Designing a small binder for CheX

We begin with a tyrosine, on a strand of the chemotaxis phosphatase CheX from Marinitoga. The site it belongs to also includes hydrophobic helical residues and a pair of glutamates.

Here is the target sequence: MERKKIIIGIKKSETVLRNLTGMDIIMEFDKLLISKLNNIINNKSYTLYQTAISKEKKWDFYFTMLSDEFLKFLALVEHYSQIDTIEAEDVLDSFLEIGNIICGNVISVLTSGHNEVKFAIPILLKSSEIKSLTVNAIKIKFEVKETDITGYLLFAFNEGDRNVY

And here is our 65-residue starting binder: MELTEKQVEELVRQFAEAMEYGINEEGKTPKQVKMNILIAYMDEFGPDSFEVFKLIFKKYEELQQ

Backbone model:
């Protein structure tokens, strides 16, 4: 059930990114694991963290990539913005923009069966916030045809019950 | 990441030195030097690198004004 929704969200993200960039971006579901968060997020990774809540449920979402994969995404962002190089001070904002597109589509599908879902603004997870929490971890392969840009993204989440009065 | 005021001042000093060296001795553009500093911060500060970079660059710019 969750796997099918995830694949739909990934395909929505692929479509949006292709339309925005004009690049032949492919994103494919690779695998689903149950893992500890600190085994997939480390001091060599960048993670967007976002929560969502409804009356009955709460979700924690983690979108992460290794620093080497992040450098590949910088090349993608440069192409999208039609500039030769991005200013270093703008790199995080560019990561947040692309990450929001990918995360938002997957999150939207995962929460679509719930009413009145409220989403927090994504933030970059600090080193002090990396936890041993158990999560569902999804590995996503990305590539851009007719280039050498290819790599992996990790999307992780868990779902909990909410105490409501 | 929490940095002390002294740590911030030292990082700003190092930032300024890297900028001067990269531009004047290596013939790099300011954009190239800033990106190299960010990449060094990615190695040194990991997940906190962007937060540190934005803070230090902002303070560096304030000193240039």
């Amino acid at each position: 059930m969750e796997r099918k929704k995830i694949i739909i969200g990934i395909k929505k993200s692929e479509t949006v990114l292709r339309n925005l960039t004009g690049m032949d971006i492919i994103m494919e579901f690779d695998k689903l694991l149950i893992s500890k968060l600190n085994n997939i997020i480390n001091n060599k990774s960048y993670t967007l963290y976002q929560t969502a809540i409804s009356k009955e449920k709460k979700w924690d979402f983690y979108f992460t990539m290794l620093s080497d994969e992040f450098l590949k995404f910088l090349a993608l962002v440069e192409h999208y913005s039609q500039i030769d190089t991005i200013e270093a001070e703008d790199v995080l904002d560019s990561f947040l923009e692309i990450g929001n597109i990918i995360c938002g589509n997957v999150i939207s599908v995962l929460t679509s069966g719930h009413n009145e879902v409220k989403f927090a603004i994504p933030i970059l997870l600090k080193s002090s916030e990396i936890k041993s929490l158990t999560v569902n971890a999804i590995k996503i392969k990305f590539e851009v045809k007719e280039t050498d840009i290819t790599g992996y993204l990790l999307f992780a989440f868990n779902e909990g019950d909410r105490n409501v009065y | 990441m929490e940095l002390t005021e002294k740590q911030v001042e030292e990082l700003v000093r190092q930032f300024a030195e890297a900028m001067e060296y990269g531009i004047n001795e290596e013939g790099k553009t300011p954009k190239q030097v800033k990106m190299n500093i960010l990449i060094a911060y990615m190695d040194e500060f990991g997940p906190d690198s962007f937060e540190v970079f934005k803070l230090i660059f902002k303070k560096y710019e304030e000193l240039q004004q």

That tyrosine is the target's Y46, and the binder faces the site with its second and third helices and the loop between them. All structures and binding effects here are computed rather than measured, so they may be mistaken. Each step alters the current lead, the best binder so far.

1. We change P to M at position 47, and predicted binding heads sharply downward. The binder's loop proline rests against target N43 and S127, whereas the variant cannot be placed reliably. Proline's rigid ring may help shape this turn, and it stays.

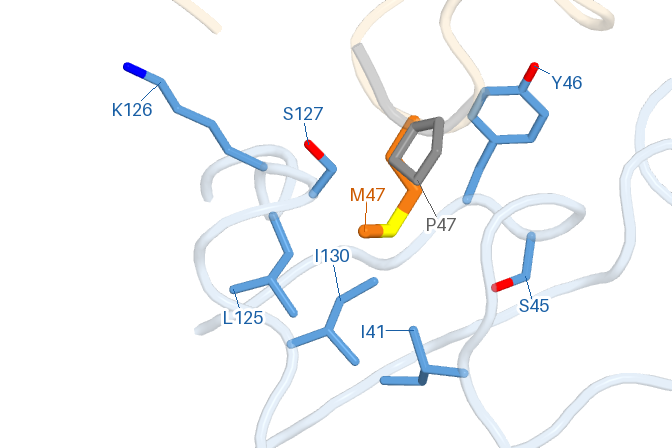
P to M at position 47, overlaid on the earlier pose, with the old side chain gray, the new orange, and target residues including Y46 and S127 blue. Each close-up shows one of several predicted models, with close polar atoms joined by dashes; only those that persist from model to model count as bonds in the text.

2. Taken on its own, D to Y at position 48 appears to strongly disfavor modelled binding. This third-helix aspartate hydrogen-bonds to both backbone and side chain of target S127. With tyrosine, no convincing complex emerges, perhaps because a bulky ring cannot reproduce those bonds. We keep aspartate.

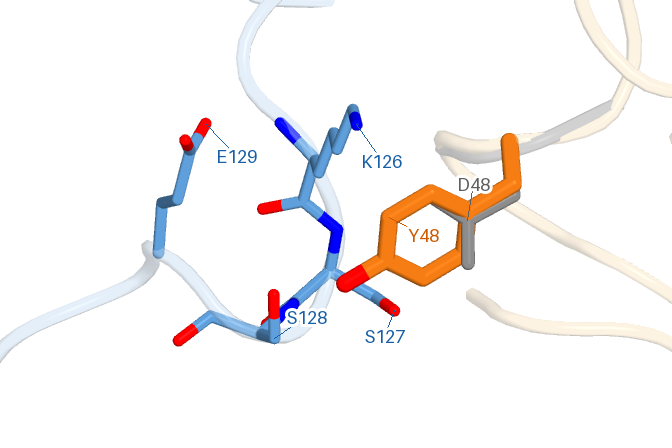
D to Y at position 48, overlaid on the earlier pose near target K126, S127 and S128.

3. Grafting K to E at position 31 and S to A at position 49 onto the current lead greatly loosens its predicted grip. The second-helix lysine hydrogen-bonds to target T85 and touches E87, and the third-helix serine bonds to target Y46. The variant's placement is uncertain. Charge repulsion or the missing hydroxyl could be responsible, and neither substitution is kept.

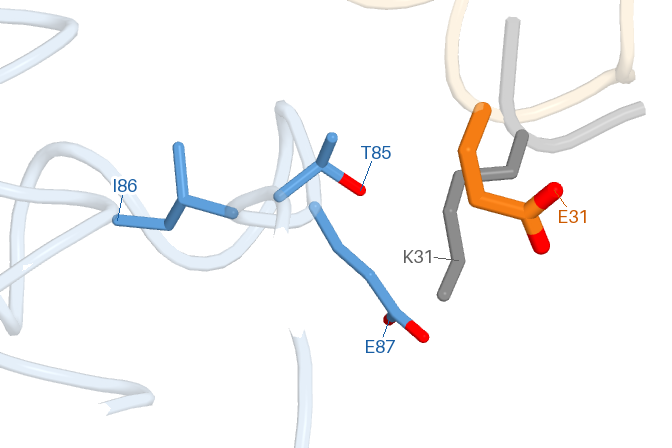
K to E at position 31, beside target T85, I86 and E87.

4. Next, M to I at position 42 is classed as reducing predicted affinity. From the second helix, methionine reaches target Y46, S67 and F70. Isoleucine yields no dependable arrangement, possibly because its shorter, branched chain fits less readily. Methionine remains.

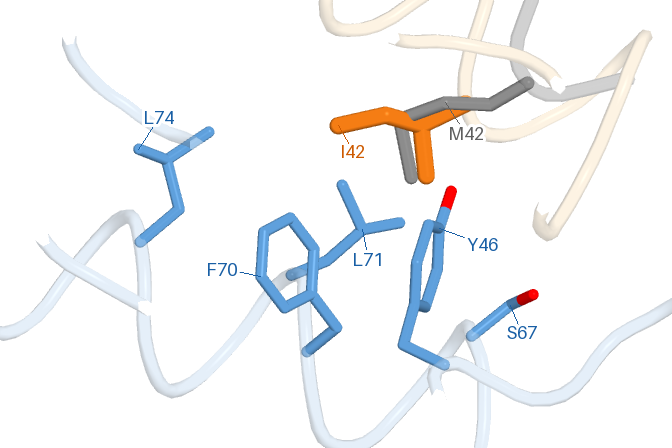
M to I at position 42, beside target Y46, S67 and F70.

5. We flag K to F at position 54 as probably tighter than the current lead, by prediction. This third-helix lysine only grazes target E89, while phenylalanine lies against both E89 and L92. The ring plausibly covers the leucine and the glutamate's nonpolar stem. This variant becomes the current lead.

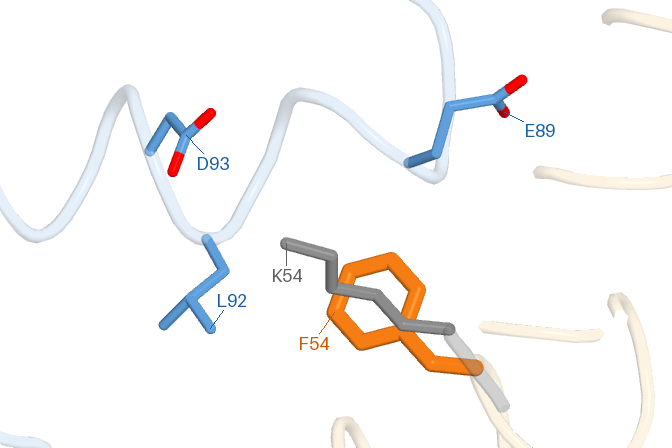
K to F at position 54, beside target E89, L92 and D93.

6. For G to L at position 46, the direction of computed binding is steeply downward. The binder's loop glycine brushes target N43 and Y46, and leucine leaves the docking unresolved. The turn may need glycine's small size or backbone freedom, so we retain it.

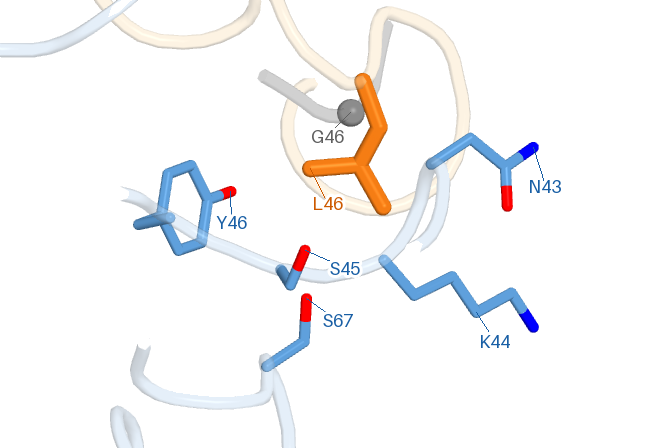
G to L at position 46, overlaid on the earlier pose near target N43 and Y46.

7. Taken together, M to Q at position 35 and G to H at position 46 appear to heavily disfavor predicted binding. The second-helix methionine touches target I86, A88 and V91, and the glycine skims target N43 and Y46. No trustworthy complex results. Added polarity or a crowded turn could explain this, and both substitutions are dropped.

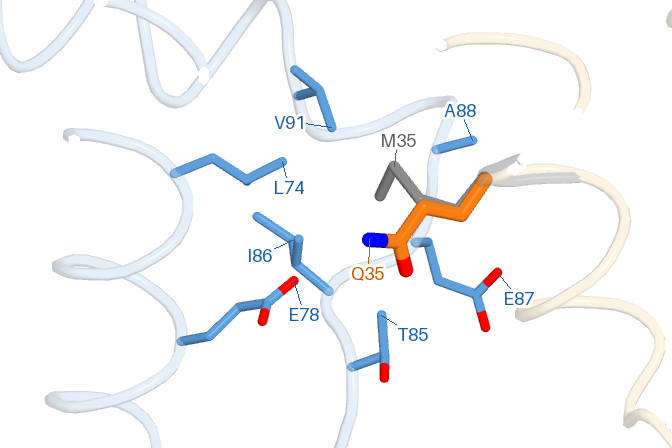
M to Q at position 35, overlaid on the earlier pose near target I86, A88 and V91.

8. Adding K to W at position 31 and E to D at position 51 makes the current lead's expected grip much looser. The lysine forms a salt bridge with target E87, as does the third-helix glutamate with target K126. Removing one charge and shortening the other's reach might cost both bridges, though the variant's contacts are uncertain. We keep neither substitution.

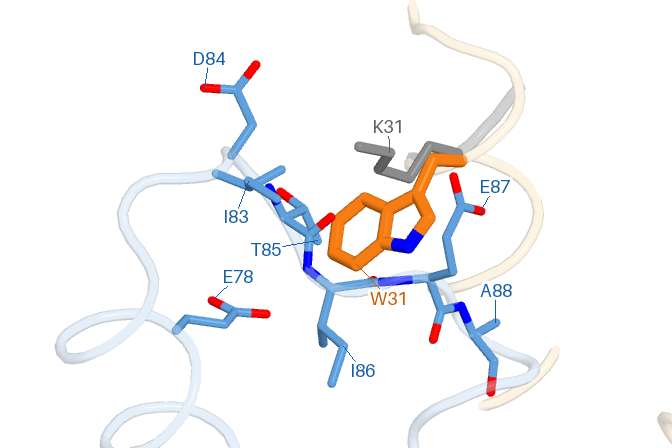
K to W at position 31, overlaid on the earlier pose near target T85 and E87.

9. The pair F to Y at position 53 and F to K at position 57 is classed as enhancing predicted affinity. Both sit on the third helix. Tyrosine keeps the old ring's contact with target A88, while lysine turns a glancing touch on target E89 into a salt bridge. Meanwhile, binder F50 and F54 gain contact with target A88, binder M35 shifts from there to target E87, and binder K34 loses its bridges to target E87 and E89. This step cannot apportion credit, and both substitutions go forward.

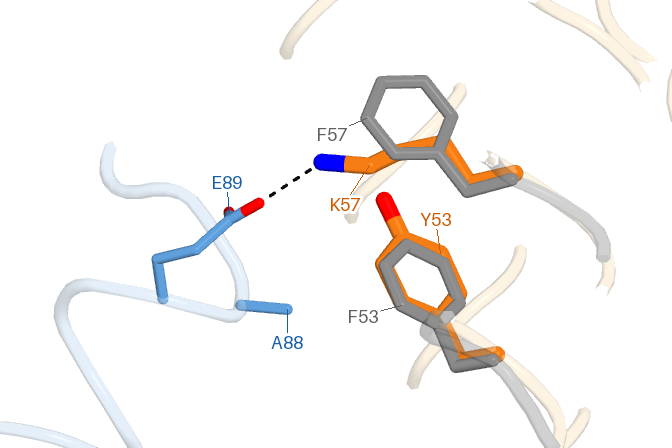
F to Y at position 53 and F to K at position 57, beside target A88 and E89.

10. We flag K to F at position 31 with F to N at position 50 as probably far looser in computed binding. The lysine pairs with target E87, and the third-helix phenylalanine nestles among target Y46, F70, A88, L92 and L124. The variant finds no clear seat. Small, polar asparagine seems ill-suited to that hydrophobic patch, but the lost charge may matter too. The current lead stands.

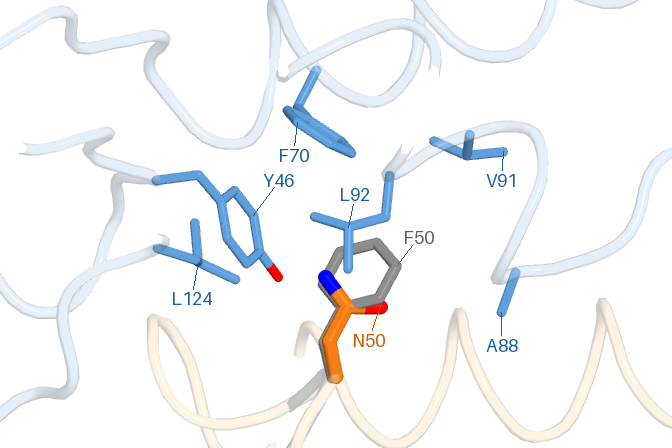
F to N at position 50, overlaid on the earlier pose near target Y46, F70, L92 and L124.

11. With Y to F at position 53, predicted binding moves downward. Either ring touches target A88, but without the hydroxyl, binder F50 and F54 lose that residue, while binder M35 regains it and binder K34 again bridges to target E89. Tyrosine therefore seems to contribute in itself, perhaps through how the helices sit, since it shows no hydrogen bond to the target. It stays.

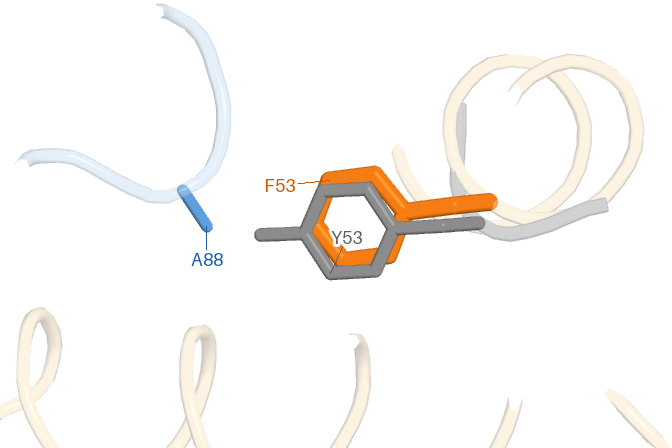
Y to F at position 53, beside target A88.

12. By itself, F to R at position 54 appears to strongly disfavor modelled binding. Phenylalanine covers target A88, E89 and L92, whereas arginine makes no lasting contact, and binder G46 loses its backbone hydrogen bond to target Y46. As with the original lysine, positive charge seems less useful here than a nonpolar ring, despite the nearby glutamate. We keep phenylalanine.

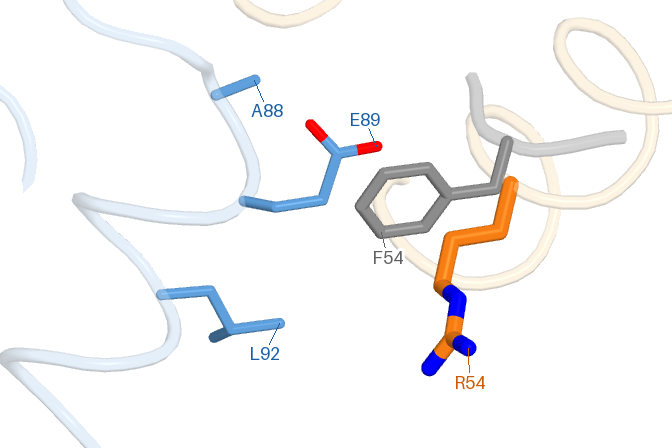
F to R at position 54, beside target A88, E89 and L92.

13. Grafting on Q to P at position 32 and M to Q at position 35 greatly loosens the predicted grip. Position 32 only skims target T85 either way. Position 35 trades packing against target I86 and E87 for contact with T85 and a hydrogen bond to E78. That may be a poor exchange, or proline may distort the second helix. Both are discarded.

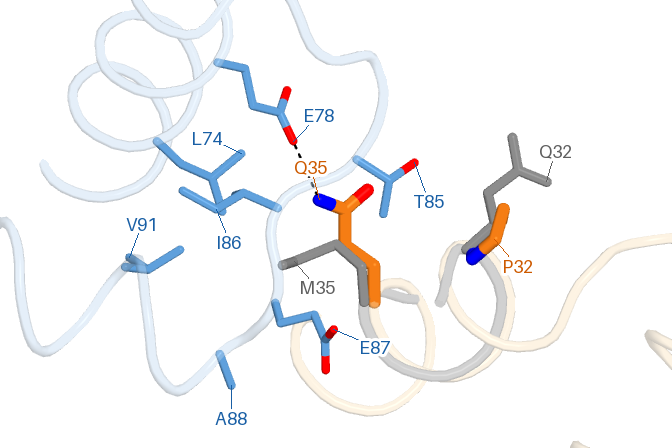
Q to P at position 32 and M to Q at position 35, near target E78, T85, I86 and E87.

14. We revisit M to I at position 42 on the current lead, and it is classed as reducing computed affinity. Isoleucine keeps target Y46 and F70 but exchanges L71 for S67, and the backbone bond from binder G46 to target Y46 disappears. As in step 4, a flexible, unbranched chain seems to fit better, and methionine stays.

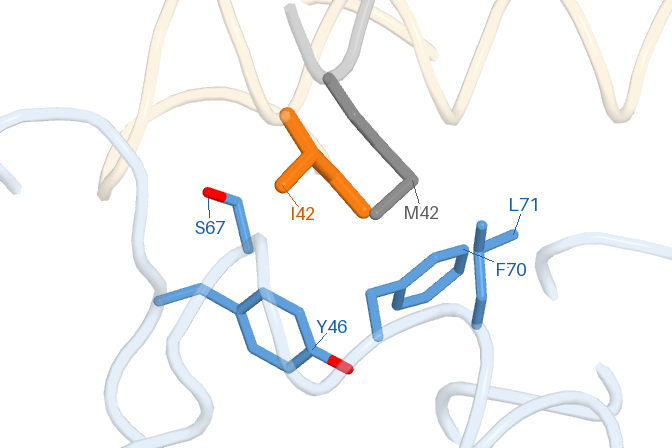
M to I at position 42, beside target Y46, S67, F70 and L71.

15. The prediction flags M to L at position 35 as probably looser than the current lead. Leucine holds on to target I86 but loses E87, although binder I39 gains target L71. Hydrophobicity alone seems insufficient without methionine's reach, so the current lead is unchanged.

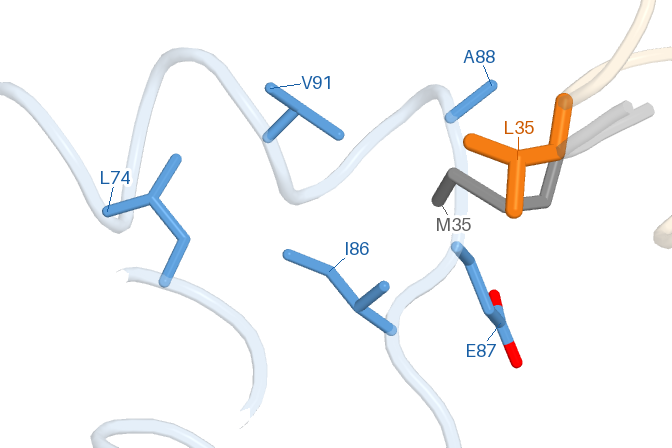
M to L at position 35, beside target I86, E87 and A88.

16. For L to F at position 38, the direction of predicted binding is upward. Both side chains meet target A88 from the second helix, and binder K31 loses its salt bridge to target E87. The larger ring may fill space better, but the contacts do not explain the gain. We carry it forward.

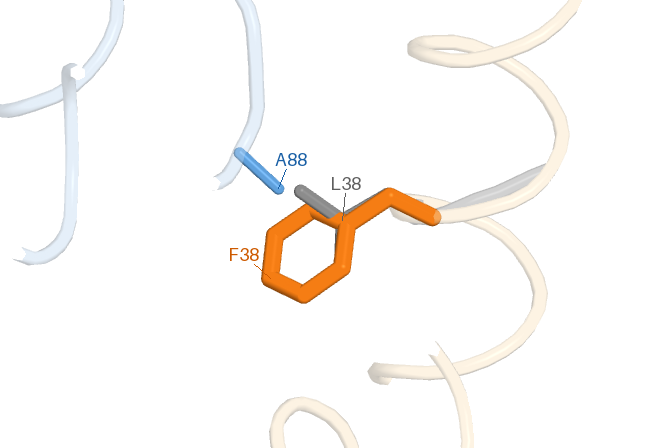
L to F at position 38, beside target A88.

17. Taken alone, I to M at position 39 appears roughly neutral for modelled binding. This second-helix position switches from target L74 to L71, plausibly trading one hydrophobic contact for its equivalent. Isoleucine stays.

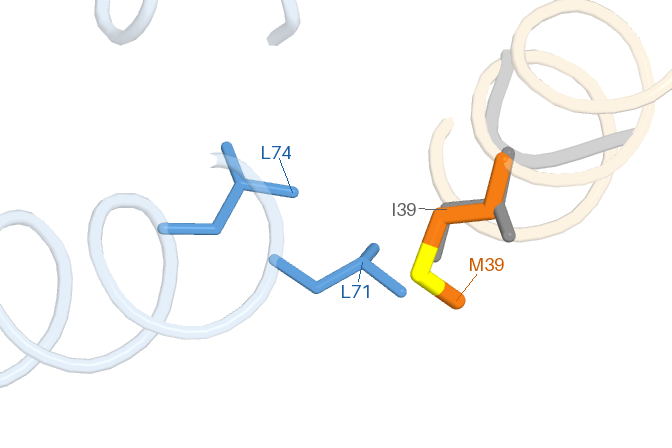
I to M at position 39, beside target L71 and L74.

Our best design comes from step 16. It carries F38, Y53, F54 and K57, has a confidently modelled interface, and is predicted to bind far better than the starting binder.

Here is its sequence: MELTEKQVEELVRQFAEAMEYGINEEGKTPKQVKMNIFIAYMDEFGPDSFEVYFLIKKKYEELQQ

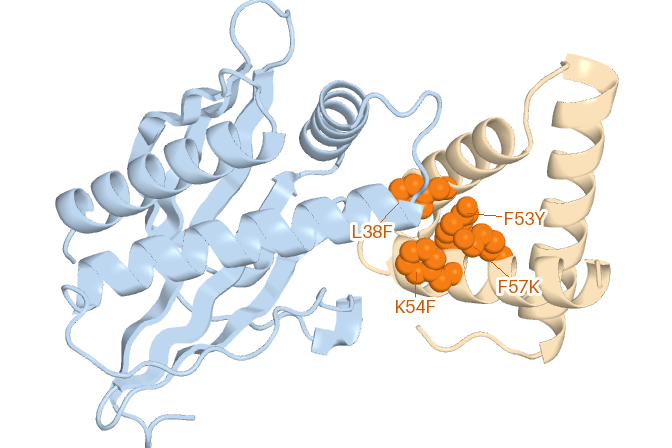
The whole final complex, with the target pale blue, the binder pale orange, and side chains that differ from the start as orange spheres.

So what does this target want? The predictions favor a hydrophobic center, with binder F50 and M42 against target Y46 and F70. They favor aromatic rings around target A88, namely phenylalanine at positions 38 and 54 and tyrosine at 53, and a long, flexible methionine at 35.

Around that center, the favored design keeps binder G46 and P47 in the turn, with hydrogen bonds from binder D48 to target S127 and from binder S49 to target Y46. Binder D43 and K57 pair with target K44 and E89, respectively, and binder K31 lies against target T85 and E87. Support for positions 31, 49, 50 and 57 comes only from contacts and paired substitutions, and position 43 is untested.

The predictions argue against enlarging the loop glycine, replacing the proline, or putting a bulky ring at 48. They also discourage branched replacements for the methionines at 35 and 42, and positive charge at 54, even with a target glutamate close by.